# Designing a minibinder for an arsenate reductase

The target is an arsenate reductase from Plasticicumulans. The binding site lies mainly along a helix near its C-terminus, with a neighbouring strand and loop. The binder is an 84-residue helical protein. Every structure and outcome here is a computational prediction, and none comes from an assay.

Target sequence: MNYPLRVLFVSRHNAARSQIAEALLRRIGGQDFMVASAGTECGVLDPLAQRVLADAGVDISGQLSKPIETYFGQEFDYVITLCDRSRENLPDFPGDWRHVHWDFPDPTEADSDPASRLTDMKHLLTELAIRLRGWVEMEHHRLAAAGLVAHDQRPAVV

Starting binder: MKLSKEEIKALLRLFRKVAFDEDQEYSDEEKVLFMFMFKFYLKENGGNMSEEDVKELRRLIREFIRRNPGAERALARFLFRFRQ

The two are predicted to dock like this:
Amino acid sequence: MNYPLRVLFVSRHNAARSQIAEALLRRIGGQDFMVASAGTECGVLDPLAQRVLADAGVDISGQLSKPIETYFGQEFDYVITLCDRSRENLPDFPGDWRHVHWDFPDPTEADSDPASRLTDMKHLLTELAIRLRGWVEMEHHRLAAAGLVAHDQRPAVV
Amino acid sequence: MKLSKEEIKALLRLFRKVAFDEDQEYSDEEKVLFMFMFKFYLKENGGNMSEEDVKELRRLIREFIRRNPGAERALARFLFRFRQ
């Protein structure tokens, strides 16, 4: 396994969870990661997800909801599914990739008032950030212990 | 990396969910990740947390280990296997 690590986040609609995860890993992991996201049932980028990321200093205006078929035939090192639907409907990607499953509730399906949805979206962003920072640190330890050189050119501060 | 007060609250909220959610089954890979995260964040942020929050985090680690036998051993295998 070599840098950059190729990571695909998959959720049901690619509207919030996988979009936030993509943006956060790209920022946290920098040049060590090449990140994409997709949905098993194509949706539309959620404006609340875009808003909470923008408030955290992350611009995703260039990101789109994409069907997982967009990535057929492409090789990844990790495919990270973020809901049971995406885990159950994951296609066969070429090569030797690791399947990681992190179940997160869909913040766009809550039948709740707008203030509650914003709060849920902020909690989702923070929980993904904490998990992704921990995961990135763990992966750096894995690769360093295996003797693979991680070139230390990461952005200095988030 | 040091966490803000807001991030520490979110960390503890996540870890309470992880430690006490009886309906959640975690894969072996997730157990290793959570054990790593517990120890990593305690090491990196313990000096910046209140005594109350440090005690809570240590309590959550103990409860997670109690409810997930083998998680601490799995993390030790992960760290030992990759040492040079």

Each candidate adds mutations to the reference, meaning the best design so far. Mutations always belong to the binder.

## The binder's N-terminal region and flanking contacts

What does E29W+Y41Q+F82D do to the starting design? Binder E29 grazes target H99 and V100, Y41 lies against target I130 and hydrogen-bonds to its backbone, and F82 rests on target R142 and A145. The predicted effect is strongly negative, and the complex has no reliable arrangement. Losing two aromatic contacts may be responsible, though the added tryptophan could also contribute.

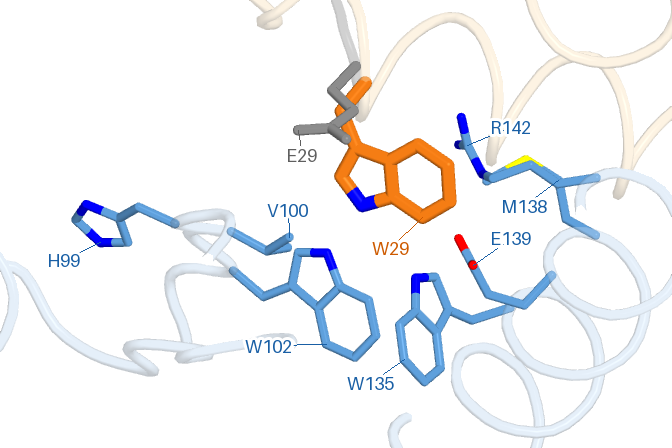
E29W, laid onto the reference pose near target H99, V100 and M138, with the old side chain in gray, the new one in orange and target residues in blue. Dashes in these pictures mark polar contacts in a single prediction; only those that persist from model to model count as bonds in the text.

Binder E7 forms a salt bridge with target R133, so how does the similarly sized amide of E7Q fare? It scores far below the reference, with no dependable binding position. Glutamine can still hydrogen-bond, which suggests that the negative charge is what matters.

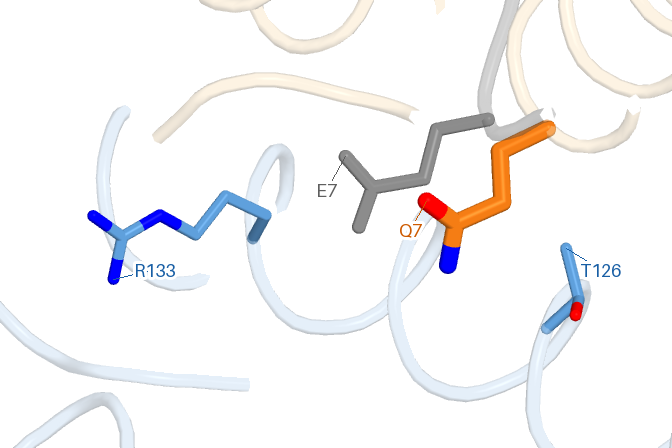
E7Q with target T126 and R133.

What follows from L11I, where the binder's leucine sits against target I130? The candidate is predicted to bind worse. I11 still meets I130, and binder L14 joins it, so lost contacts are not the explanation. Branching next to the backbone may suit this helical position less well.

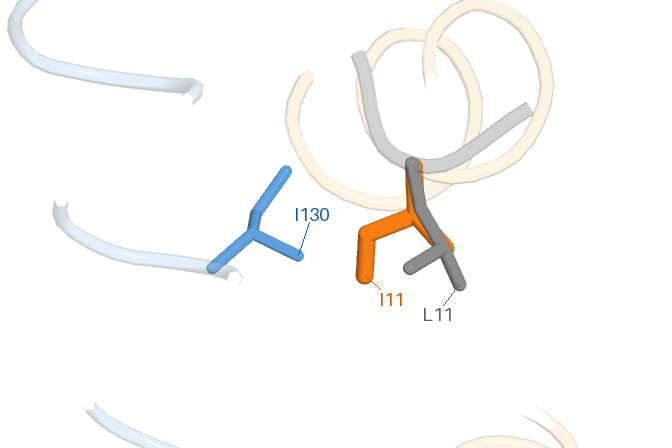
L11I beside target I130.

How does F82Y affect the ring in binder helix 4 that covers target R142 and A145? The mutation is predicted to be beneficial, and this candidate becomes the reference. Tyrosine keeps the same partners, so the contacts leave the gain unexplained. Its hydroxyl may suit a partly exposed spot beside an arginine.

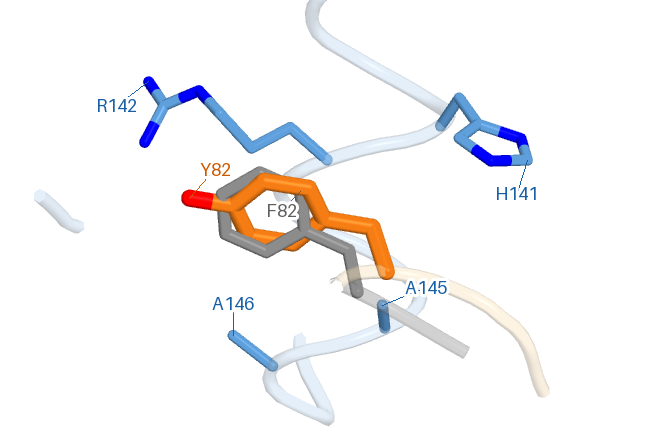
F82Y among target H141, R142, A145 and A146.

What about M1Q, which changes a terminal binder residue lying along target R133? The predicted effect is large and negative, and the binder cannot be placed with confidence. Methionine may cover the hydrocarbon stem of the arginine in a way that polar glutamine cannot.

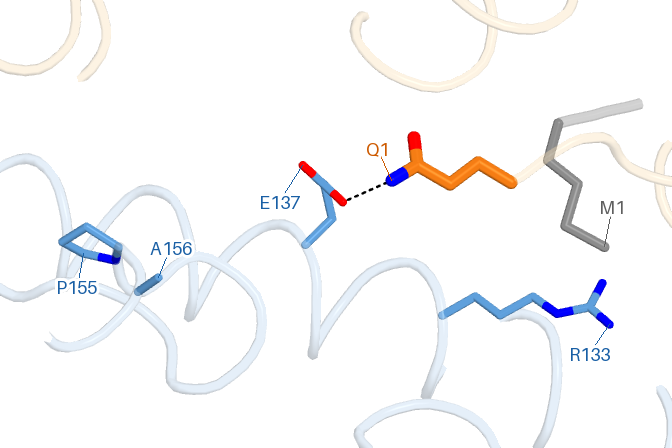
M1Q near target R133 and E137.

## The hydrophobic centre and its surroundings

Binder L33, in helix 2, nestles against target W102, W135 and M138, so what does L33F do there? It scores about level with the reference and is not kept. The ring retains those partners and reaches target R131. Binder F40 gains target G134, while binder Q84 loses target A145. There appears to be room for a larger hydrophobic group, but no reward for it.

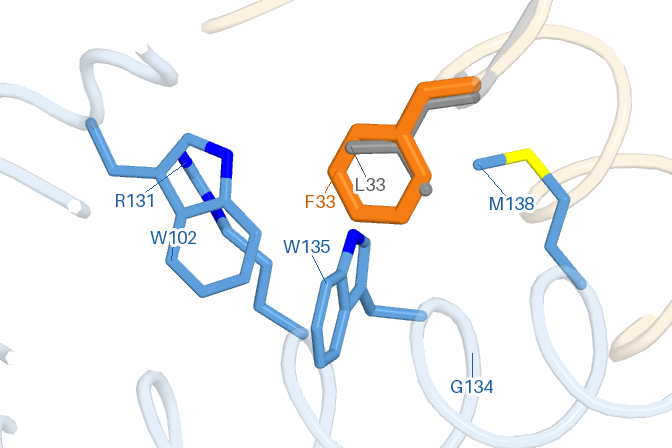
L33F with target W102, R131, W135 and M138.

How does L33V fare against the same tryptophans and methionine? It is predicted to bind much worse. V33 touches only target M138, and binder M1, R13 and M37 lose their packing against target R133, H123 and I130, respectively. Valine is probably too short to reach the tryptophans, which may unsettle the wider interface.

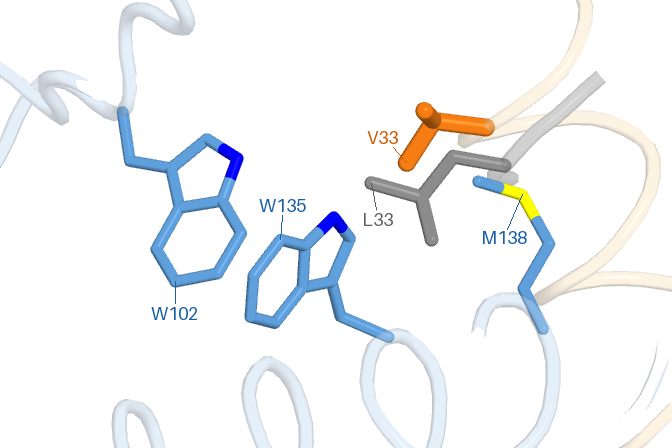
L33V with target W102, W135 and M138.

What happens with L14F+Y41K+Y82E? Binder L14 and Y41 both contact target I130, the latter also through a hydrogen bond, while Y82 covers target R142 and A145. The candidate scores far below the reference and yields no trustworthy pose. Replacing two rings with charges plausibly strips away useful packing, but the bulkier F14 cannot be cleared of blame.

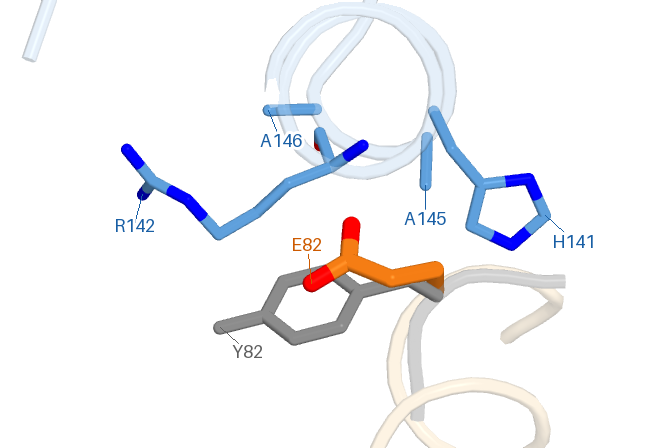
Y82E, laid onto the reference pose near target H141, R142 and A145.

What is the effect of L11F, which exchanges the binder leucine beside target I130 for a ring? It is predicted to be deleterious. F11 maintains that contact, and binder Y41 even gains a hydrogen bond to the backbone of target G134, so the contacts do not account for the drop. With isoleucine also scoring lower, this position seems to prefer the shape of leucine.

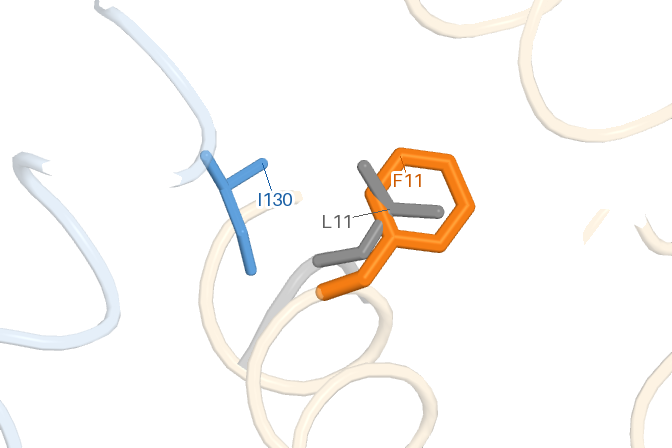
L11F beside target I130.

How does L33Y+Y41Q+Y82R compare? In the reference, these binder positions meet the target's W102, W135 and M138 patch, its I130, and its R142 and A145, respectively. The predicted effect is strongly negative. Y33 hydrogen-bonds to the backbone of target R131 but leaves W102, Q41 has no lasting partner, and R82 keeps only A145. Binder F34 and Q84 also lose their contacts. One new hydrogen bond apparently cannot repay so much lost packing, although no single mutation can be held responsible.

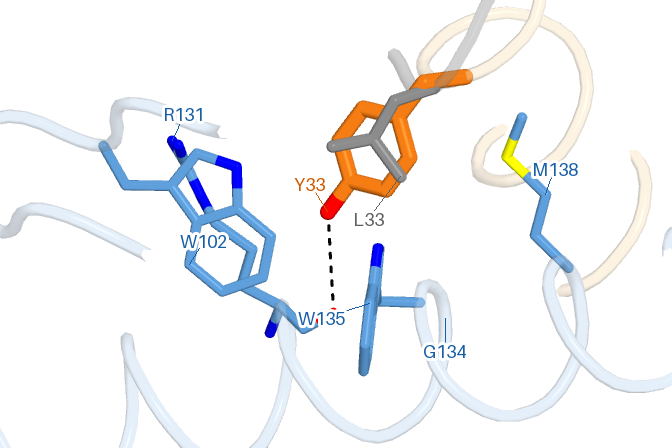
L33Y with target W102, R131, W135 and M138.

## Along the target helix, from H123 to R142

What does E29V+F36M+F40D bring? Binder E29 brushes target R98, F36 spreads over target E137, M138 and H141, and F40 leans on E137. The candidate is predicted to bind far worse, and its placement is uncertain. It removes two rings and would put an aspartate beside target E137, so lost packing and charge repulsion are both plausible causes.

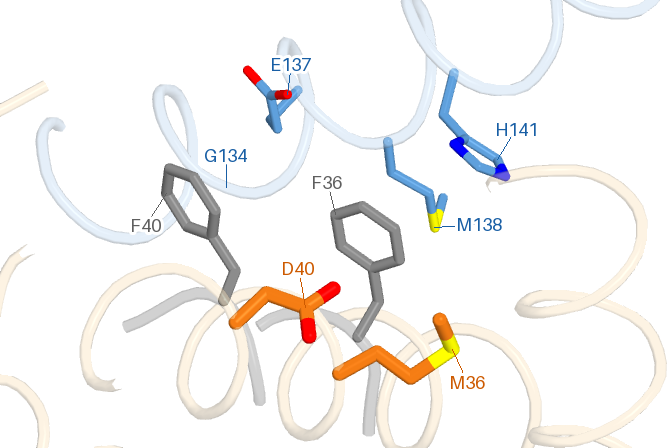
F36M+F40D, laid onto the reference pose near target G134, E137, M138 and H141.

How does R13L+V32S+Y41K turn out? Binder R13 lies against target H123 and forms a salt bridge with target E127, V32 skims target M138, and Y41 holds target I130. This combination scores far below the reference, with no convincing complex. Giving up the salt bridge, the tyrosine or both is the likely cost.

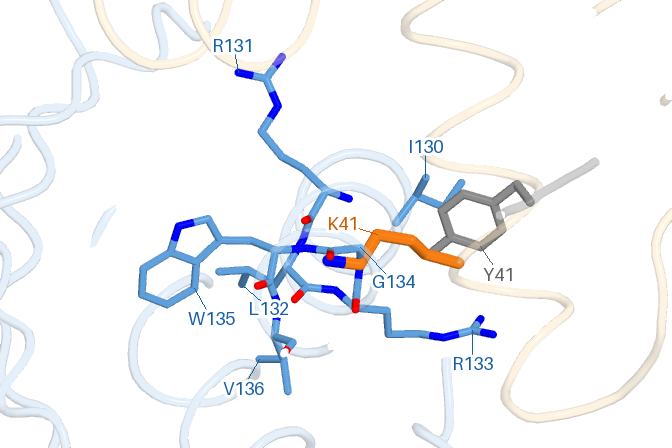
Y41K, laid onto the reference pose near target I130, R131, R133 and G134.

What does R13M alone do where the binder's arginine meets target H123 and E127? It is predicted to be highly deleterious, again leaving the binding position unresolved. Methionine offers length without charge, so the pairing with E127 appears important. That would also fit the result for the candidate carrying R13L.

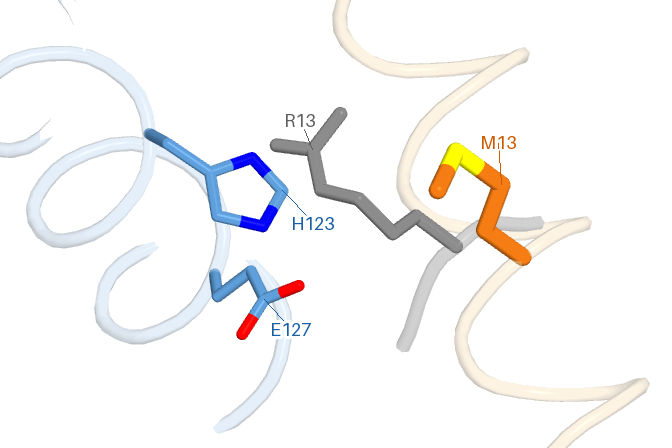
R13M with target H123 and E127.

Binder F34 rests on target R131, so what comes of F34V? The predicted effect is positive, and the new reference carries F34V and F82Y. V34 itself makes no persistent target contact. Elsewhere, binder L3 reaches target I130 and binder K17 hydrogen-bonds to the backbone of target D103. Against that, binder M37 loses I130, Q84 loses target A145, and E29 approaches the like-charged target E139. Removing the ring may let the binder settle more favourably overall.

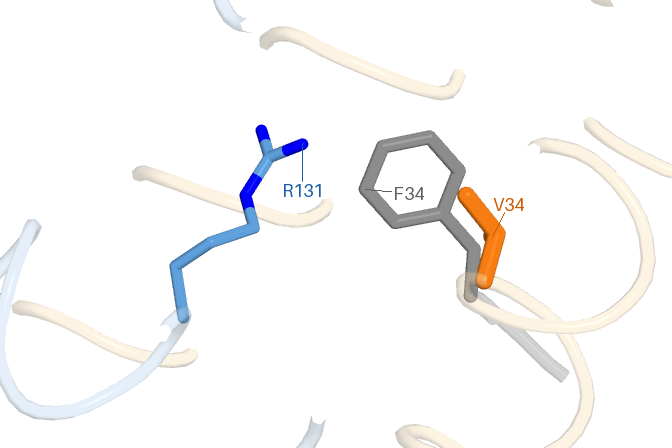
F34V beside target R131.

## Around target R131 and the adjoining strand and loop

What is the result of L14E+K17I+F78M? Binder L14 now lies against target R131, K17 bonds to the backbone of target D103, and F78 covers target M138, H141 and R142. The candidate is predicted to bind much worse, with no well-defined pose. It sacrifices a hydrogen-bonding side chain and a ring, and brings an acid near target E127, any of which might explain the decline.

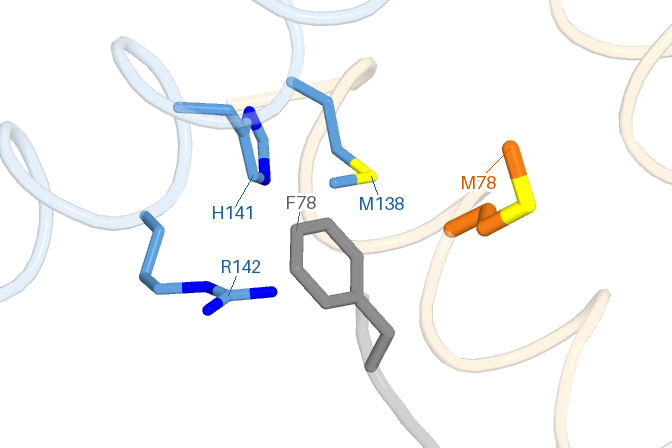
F78M, laid onto the reference pose near target M138, H141 and R142.

And L14Q+V18A+R83G? Binder L14 contacts target R131, V18 only just reaches it, and R83 grazes target A145. This candidate scores above the reference and replaces it. Q14 lies against target E127 and hydrogen-bonds to both its backbone and R131. A18 has no stable partner, and G83 brushes target H141. Binder E7, A10 and L33 gain contacts with target I130, E127 and R131, respectively, while M37 loses target G134. A neutral amide plausibly suits the space between an acid and a base, but the gain belongs to the three mutations together.

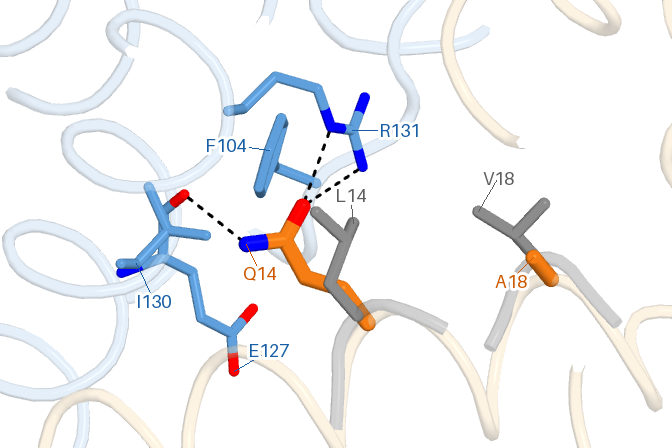
L14Q+V18A near target F104, E127, I130 and R131.

What does E29L+E30D+F78Y change? Binder E29 forms salt bridges with target R98 and R142, though it sits close to target E139. E30 lies against target H101 and bonds to its backbone, and F78 covers target M138, H141 and R142. The predicted effect is negative. L29 and D30 make only glancing contacts, Y78 and Y82 no longer meet H141, and binder R13 loses target H123. The missing salt bridges and hydrogen bond probably outweigh any relief from repulsion.

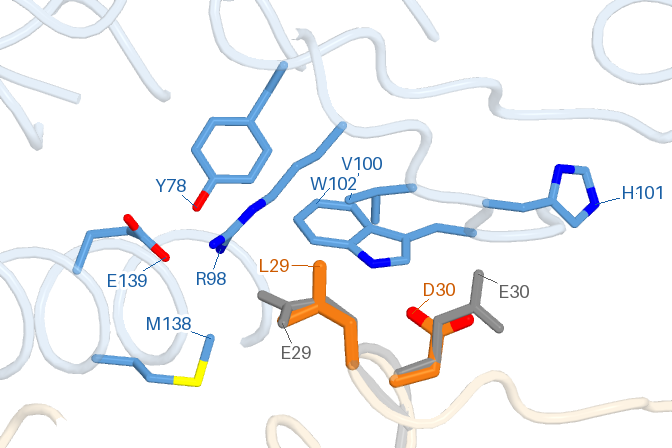
E29L+E30D near target R98, V100, H101, W102 and E139.

Binder F20 has no regular partner on the target, so what does F20E do? It is predicted to be neutral, and the reference stands. E20 also stays clear of the target, which probably explains why so different a side chain is tolerated.

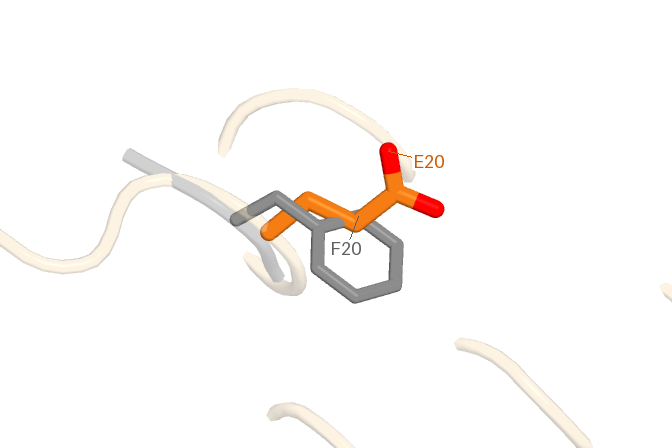
F20E, with no target residue close enough to be drawn.

## The whole interface

The best design carries L14Q+V18A+F34V+F82Y+R83G. It is predicted to bind far better than the starting design, and its interface is modelled with confidence.

Final binder: MKLSKEEIKALLRQFRKAAFDEDQEYSDEEKVLVMFMFKFYLKENGGNMSEEDVKELRRLIREFIRRNPGAERALARFLFRYGQ

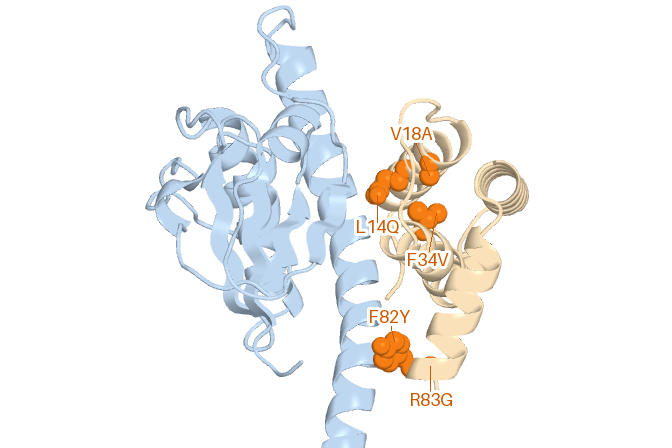
The final complex, with the target in pale blue, the binder in pale orange and side chains that differ from the start as orange spheres.

The predictions favor a hydrophobic centre bordered by matched charges. Binder position 33 needs enough reach to meet target W102 and W135, as leucine and phenylalanine do and valine does not. Single mutations also support methionine at binder position 1, leucine at 11, valine over phenylalanine at 34 and tyrosine over phenylalanine at 82. At the border, the predictions favor an acid at binder position 7 for target R133 and a base at 13 for target E127.

Evidence from combined mutations is less certain. It supports keeping the binder's rings at F36, F40, Y41 and F78 along the target helix, Q14 between target E127 and R131, and K17, E29 and E30 facing the strand and loop. The changes to avoid are neutralising the salt bridges, shortening the side chain at position 33, and trading interface rings for charged groups.